Researcher: The target is dynactin subunit 6: MGPKRSGASSASSAPLPPLSTDPTTVLSDAISFSGTYPITIGANTVLHPRCKLNSTEGPIVIGSNCIVSERTQLIAPDIDGLVLGDFVHVEVNCHIQAARIGDATSIEVGTRLGKGSCIGDNCTLSPLSVILDVDVLPAFTVVYGDNQRRMDTSATAVARNETMLAHIDCLKKLLLNKSEKYTR

The starting design is a 90-residue minibinder: MLKKIIKKILKLIPGYLKGMNPYIIAELIMKAIKLLRSSESFPEMSEKDVIKKALENLKIFLEAYDGGIEEINENITEEDIDSMIDSLIK

Backbone model:
Amino acid sequence: MGPKRSGASSASSAPLPPLSTDPTTVLSDAISFSGTYPITIGANTVLHPRCKLNSTEGPIVIGSNCIVSERTQLIAPDIDGLVLGDFVHVEVNCHIQAARIGDATSIEVGTRLGKGSCIGDNCTLSPLSVILDVDVLPAFTVVYGDNQRRMDTSATAVARNETMLAHIDCLKKLLLNKSEKYTR
Amino acid sequence: MLKKIIKKILKLIPGYLKGMNPYIIAELIMKAIKLLRSSESFPEMSEKDVIKKALENLKIFLEAYDGGIEEINENITEEDIDSMIDSLIK
């Protein structure tokens, strides 16, 4: 009978969550998709090898023109899910349980975002930053040093977006796209 | 100007170009570019302090890439690196 036989297939290997991508999305090898809620990944976004996306508690939405780097874990914190905006860069080995990461925000190497935290647009979080559960960073926040915060008064969002597009173009030349592995 | 500083920082990284995976080199270049641009958020820091912070961040970044990138289908030359820097800094 259909339901129990589907369950038997599930017992031998976990089914992927519903995955929605764009033809321009690049998914590298060895990405782990787990959980049952939908995962949506926008156009031109690049996921590096060994990323882990966990939708067990809620959906994950990643916008367009994002980069999620190697070994980073994206974990939906609750039923409302995890939402990344556009032009978001999450560097290597981050642990993300945020509710939201705003447009053009850069999350640098090894950063940990606590459950339900909210990061505004155009933020920069220096390597190994730690943001506590349910904390909120307003737009244009720079986290540096020993968890110090200041406002970014420098570059416009447009300049950062152009840099991200150039970075993505570079990555598309260097990485092998394995998207069909996950969407069949 | 920015390109010269980027090259100075990268050359201070032990083993730059020698035996490094071209993908890692490209990511180091992009990281250096982004770090120098972010220094505008700290106008009170001296150039020496900015370079020191950049080198510390690049060390953390490089250490994070241990063992993960084996399916790169192109070799990157020094000319490709120069072109990449030019393209990324406009």

Modeller: All structures and outcomes here are computed predictions, plausible but untested by experiment.

Researcher: The first round makes M30→L + F61→I in the binder. What happens?

Modeller: The predicted effect is strongly negative. M30 on helix 2 lay against the target's H167, and F61 on helix 3 against its V109. With both replaced, the binder cannot be placed reliably. The branched side chains may fit less well, but neither can be blamed individually. The start remains the working design.

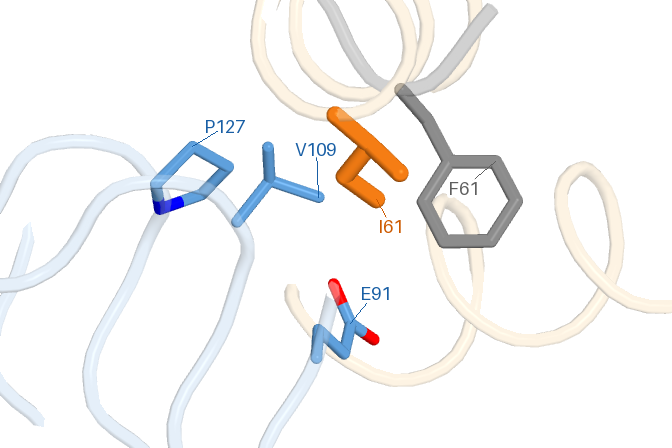
F61→I overlaid on the earlier pose, with the old side chain gray, the new one orange, and target E91, V109 and P127 blue. The close-ups each come from a single predicted structure, whose polar contacts are dashed; the description keeps to bonds found in a majority of the models.

Researcher: What about G68→R?

Modeller: The effect is neutral, so it is not kept. This loop glycine had no stable contact, and arginine only grazes the target's R50.

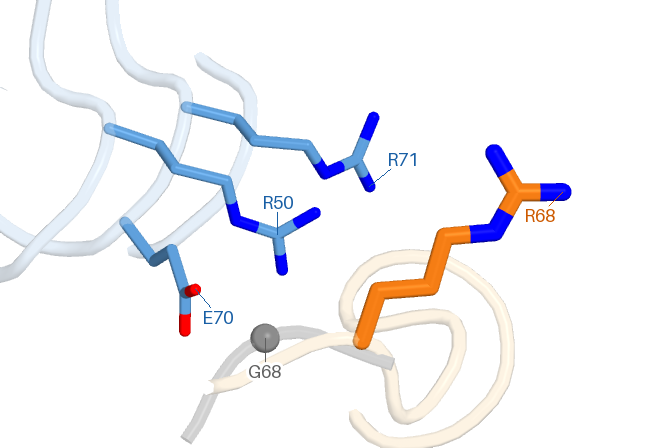
G68→R with target R50, E70 and R71.

Researcher: And K31→L + E44→Q?

Modeller: That comes out negative and is dropped. K31 on helix 2 formed salt bridges with the target's E91 and E108, while the binder's loop residue E44 had no lasting contact. The variant's position on the target is uncertain. Losing a positive charge beside two carboxylates is the likelier cause, though the round does not isolate it.

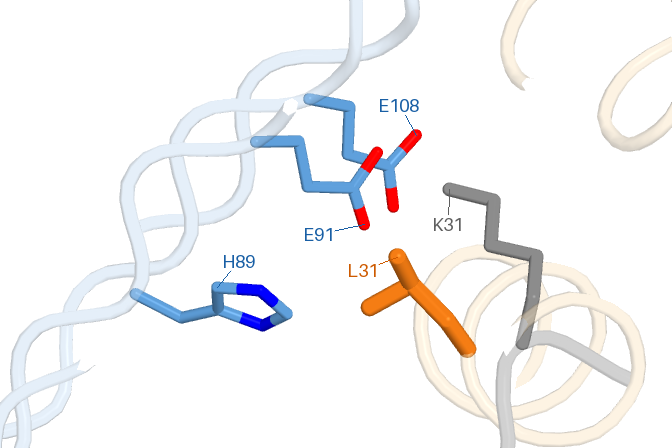
K31→L overlaid on the earlier pose, with target H89, E91 and E108.

Researcher: What does N21→P do?

Modeller: Its predicted effect is positive, and it enters the working design. Neither residue at this loop position holds a target contact, but nearby contacts change. Binder P22 now meets target L174. Binder Y23 gains packing with target P49 and loses its hydrogen bond to H48, while binder E27 gains a hydrogen bond to target S69 and loses one to H167. Proline may stiffen the approach to helix 2 and adjust how it sits.

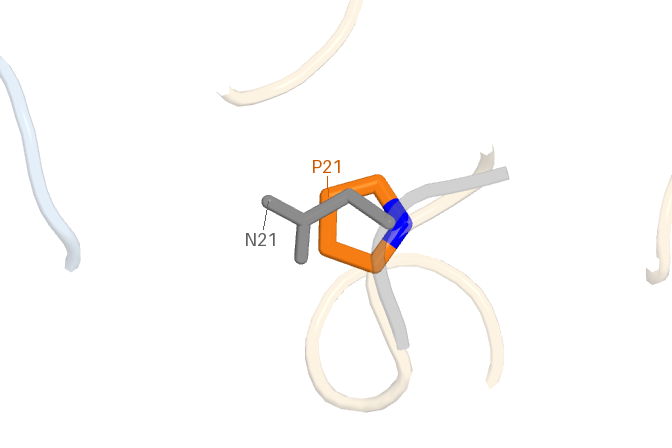
N21→P, with the old binder overlaid on the new pose.

Researcher: How does I25→Q + S41→E fare?

Modeller: There is essentially no change, and neither is retained. In the working design, these helix 2 positions make no consistent contact with the target, before or after substitution.

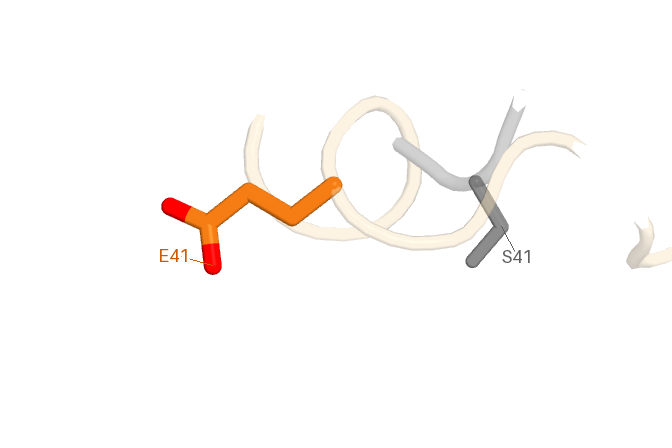
S41→E, with the old binder overlaid on the new pose.

Researcher: And L88→D?

Modeller: The prediction is negative, so leucine stays. From helix 4 it rested against H167 and C170 on a target helix, which aspartate only skims. A short, charged side chain is probably a poor replacement for that nonpolar packing.

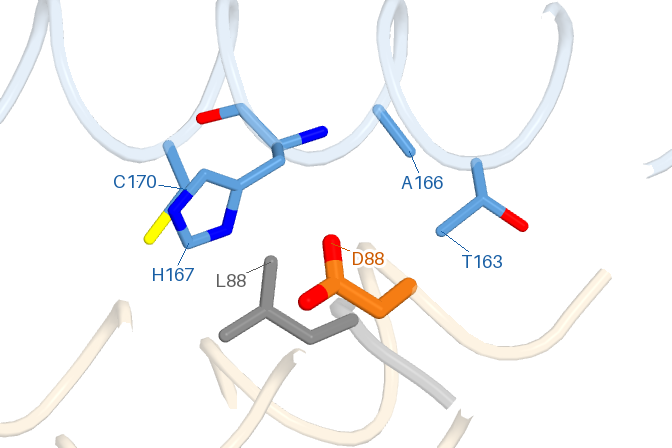
L88→D with target T163, A166, H167 and C170.

Researcher: What comes of E27→T + F61→M?

Modeller: A large positive effect is predicted, and both join the working design. E27 on helix 2 hydrogen-bonded to the target's S69 and H89, but sat near the like charge of its E91. Threonine is uncharged and nestles against target H167. On helix 3, F61 touched target V92, whereas methionine lies along E91. Binder A64 also gains contact with target V92, and binder Y65 a backbone hydrogen bond to target R50. Relieved repulsion and a more flexible side chain could both contribute, but their shares cannot be separated.

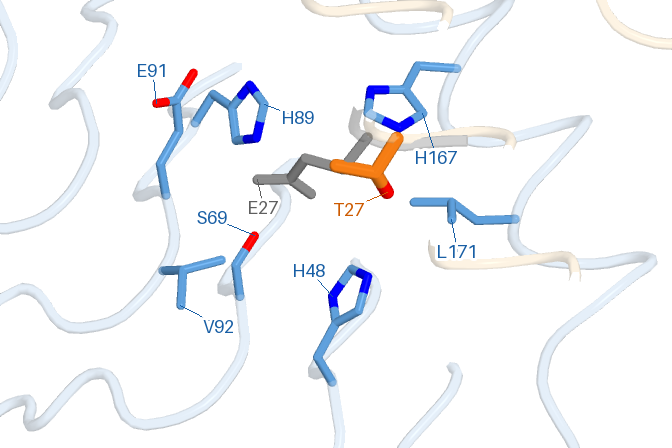
E27→T with target residues including S69, H89, E91 and H167.

Researcher: What about M30→N?

Modeller: It is about neutral, and methionine stays. Methionine contacted the target's T163 and H167. Asparagine keeps the H167 contact and adds a hydrogen bond to it, which may offset the lost packing.

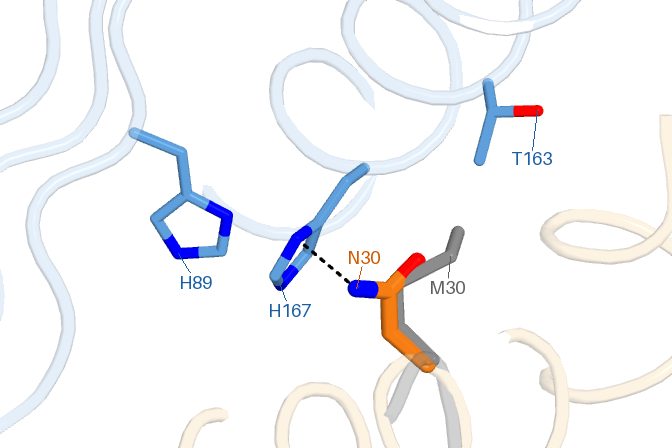
M30→N with target H89, T163 and H167.

Researcher: And Y65→T?

Modeller: The effect is strongly negative, so it is rejected. Y65 on helix 3 covered the target's E70 and V92 and made the backbone hydrogen bond to its R50. Threonine merely brushes them, and neighbouring binder D66 loses its salt bridge with target R71. The ring's reach seems to help seat this whole stretch.

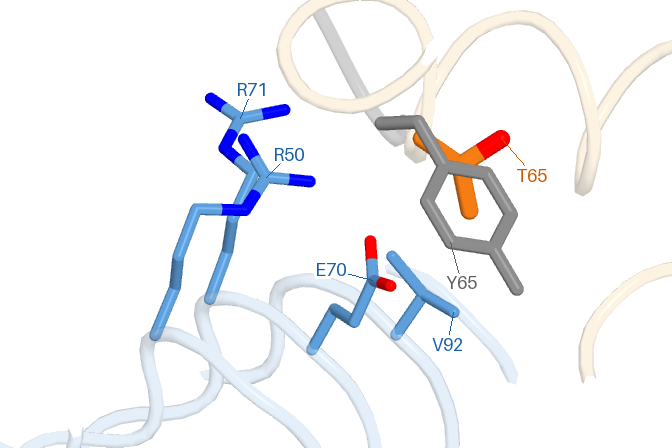
Y65→T with target R50, E70, R71 and V92.

Researcher: What happens with Y23→V?

Modeller: The predicted effect is large and negative, and tyrosine is retained. From helix 2 it spanned the target's H48, P49, L174 and L175. Valine reaches only the leucines, and binder Y65 loses its backbone bond to target R50. Hydrophobicity alone appears insufficient where a side chain has two target segments to bridge.

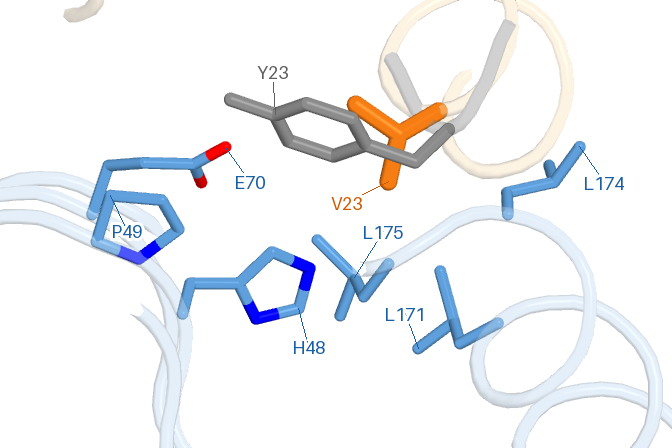
Y23→V with target residues including H48, P49, L174 and L175.

Researcher: How about T27→S + K34→I?

Modeller: Strongly negative, leaving the working design unchanged. Serine hydrogen-bonds to target H167 where threonine packed against it. Further along helix 2, isoleucine preserves lysine's contact with target T163 but cannot make its hydrogen bond to H89. Binder M61, Y65 and D66 also lose contacts. Either substitution could be responsible.

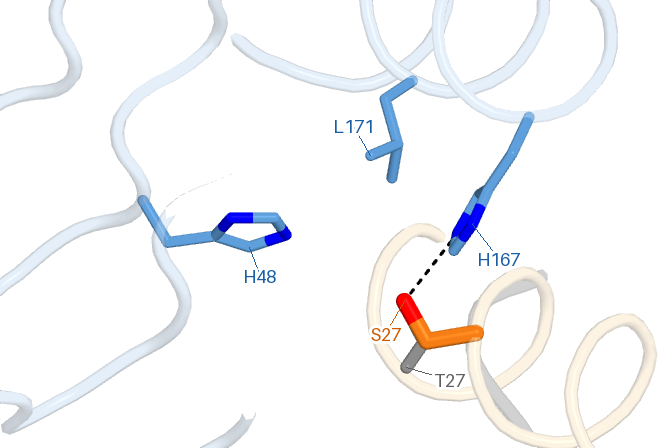
T27→S with target H48, H167 and L171.

Researcher: And T27→L + L88→W?

Modeller: This pair has a large negative effect and is discarded. Position 27 switches from target H167 to H48, while tryptophan spreads over target A166, H167 and C170, where leucine met only C170. Binder K34 trades its hydrogen bond with target H89 for one with S106, and binder Y65 leaves target V92. The added bulk may shift the binder, so broader local contact need not mean a better fit.

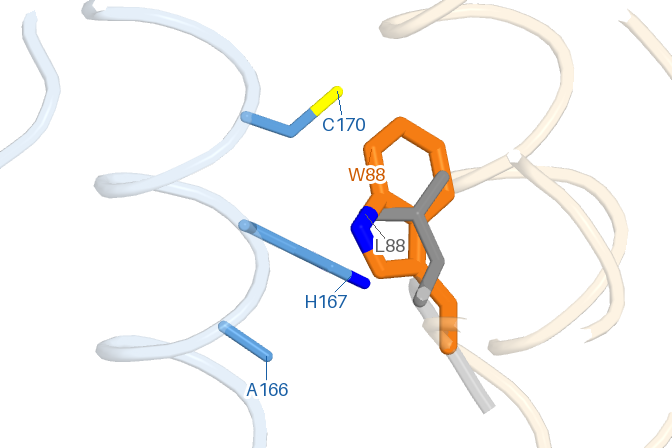
L88→W with target A166, H167 and C170.

Researcher: What does K31→H + I60→R give?

Modeller: A strongly negative prediction, so neither is kept. Histidine hydrogen-bonds to target E91 but lacks lysine's salt bridges to E91 and E108. I60 on helix 3 sat against the target's nonpolar V109 and L128, and arginine finds no stable partner. Charge pairing and hydrophobic packing disappear together, and either loss could matter.

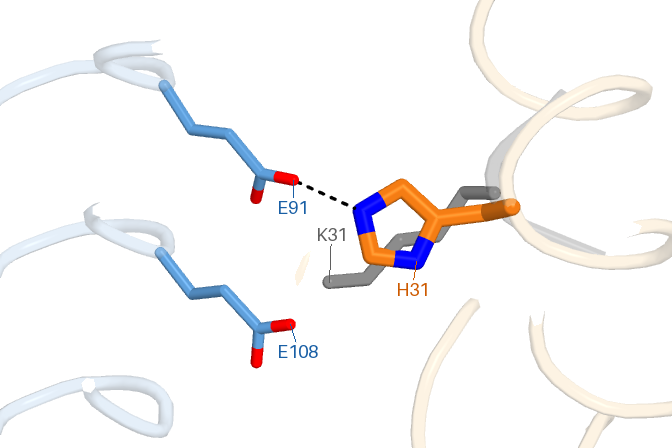
K31→H with target E91 and E108.

Researcher: What about K34→L + A64→S?

Modeller: The effect is sharply negative, and both are set aside. Leucine still touches target T163 but loses the hydrogen bond to H89. Serine on helix 3 preserves alanine's backbone bond to target R71 and its contact with V92, although binder D66 loses its salt bridge to target R71. The H89 bond also vanished with isoleucine at 34, which suggests it matters, but neither round changes that position alone.

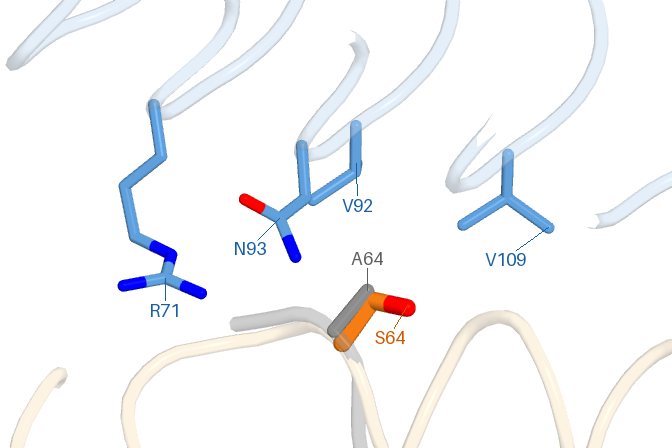
A64→S with target R71, V92, N93 and V109.

Researcher: And I24→Q + N57→D?

Modeller: The predicted effect is negative, and the pair is not adopted. Glutamine on helix 2 turns a marginal contact with target E70 into a hydrogen bond, while aspartate on helix 3 loses asparagine's faint touch on target P127. Binder Y65 and D66 lose their links to target R50 and R71, which may outweigh the new bond.

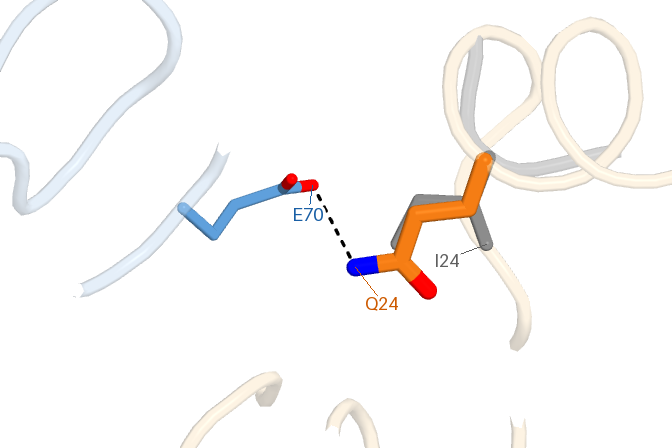
I24→Q with target E70.

Researcher: Which design is best overall?

Modeller: The one carrying N21→P + E27→T + F61→M. Their combined predicted effect is strongly positive relative to the start, and the interface is modelled with confidence.

Its sequence is: MLKKIIKKILKLIPGYLKGMPPYIIATLIMKAIKLLRSSESFPEMSEKDVIKKALENLKIMLEAYDGGIEEINENITEEDIDSMIDSLIK

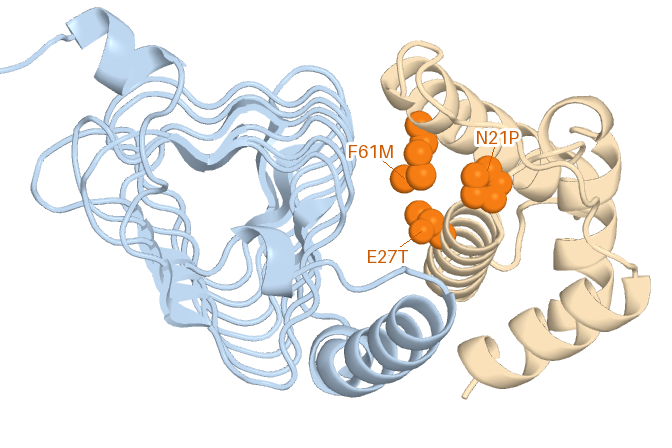
The final complex, with the target pale blue, the binder pale orange, and N21→P, E27→T and F61→M as orange spheres.

Researcher: What does this target want from a binder?

Modeller: On binder helix 2, the predictions favor a large aromatic at 23, bridging target H48 and P49 to L174 and L175. They also favor lysine at 31 for the target's E91 and E108, lysine at 34 for its H89, and threonine at 27 against its H167, though those three preferences rest on paired substitutions. Proline at 21 helps just before the helix, and position 30 accepts methionine or asparagine.

On helix 3, they favor tyrosine at 65 over target E70 and V92. Less firmly, they support isoleucine at 60 for target V109 and L128, methionine at 61 beside target E91, and alanine at 64, followed by a loop aspartate at 66 pairing with target R71. On helix 4, leucine at 88 suits target C170.

The predictions argue against shrinking either interface tyrosine or putting an acid at 88. They also caution against charge at 60, replacing either interface lysine with a nonpolar residue, and an acidic or bulky residue at 27. A new hydrogen bond is not expected to pay off if the binder loses its hold on the target's R50 and R71.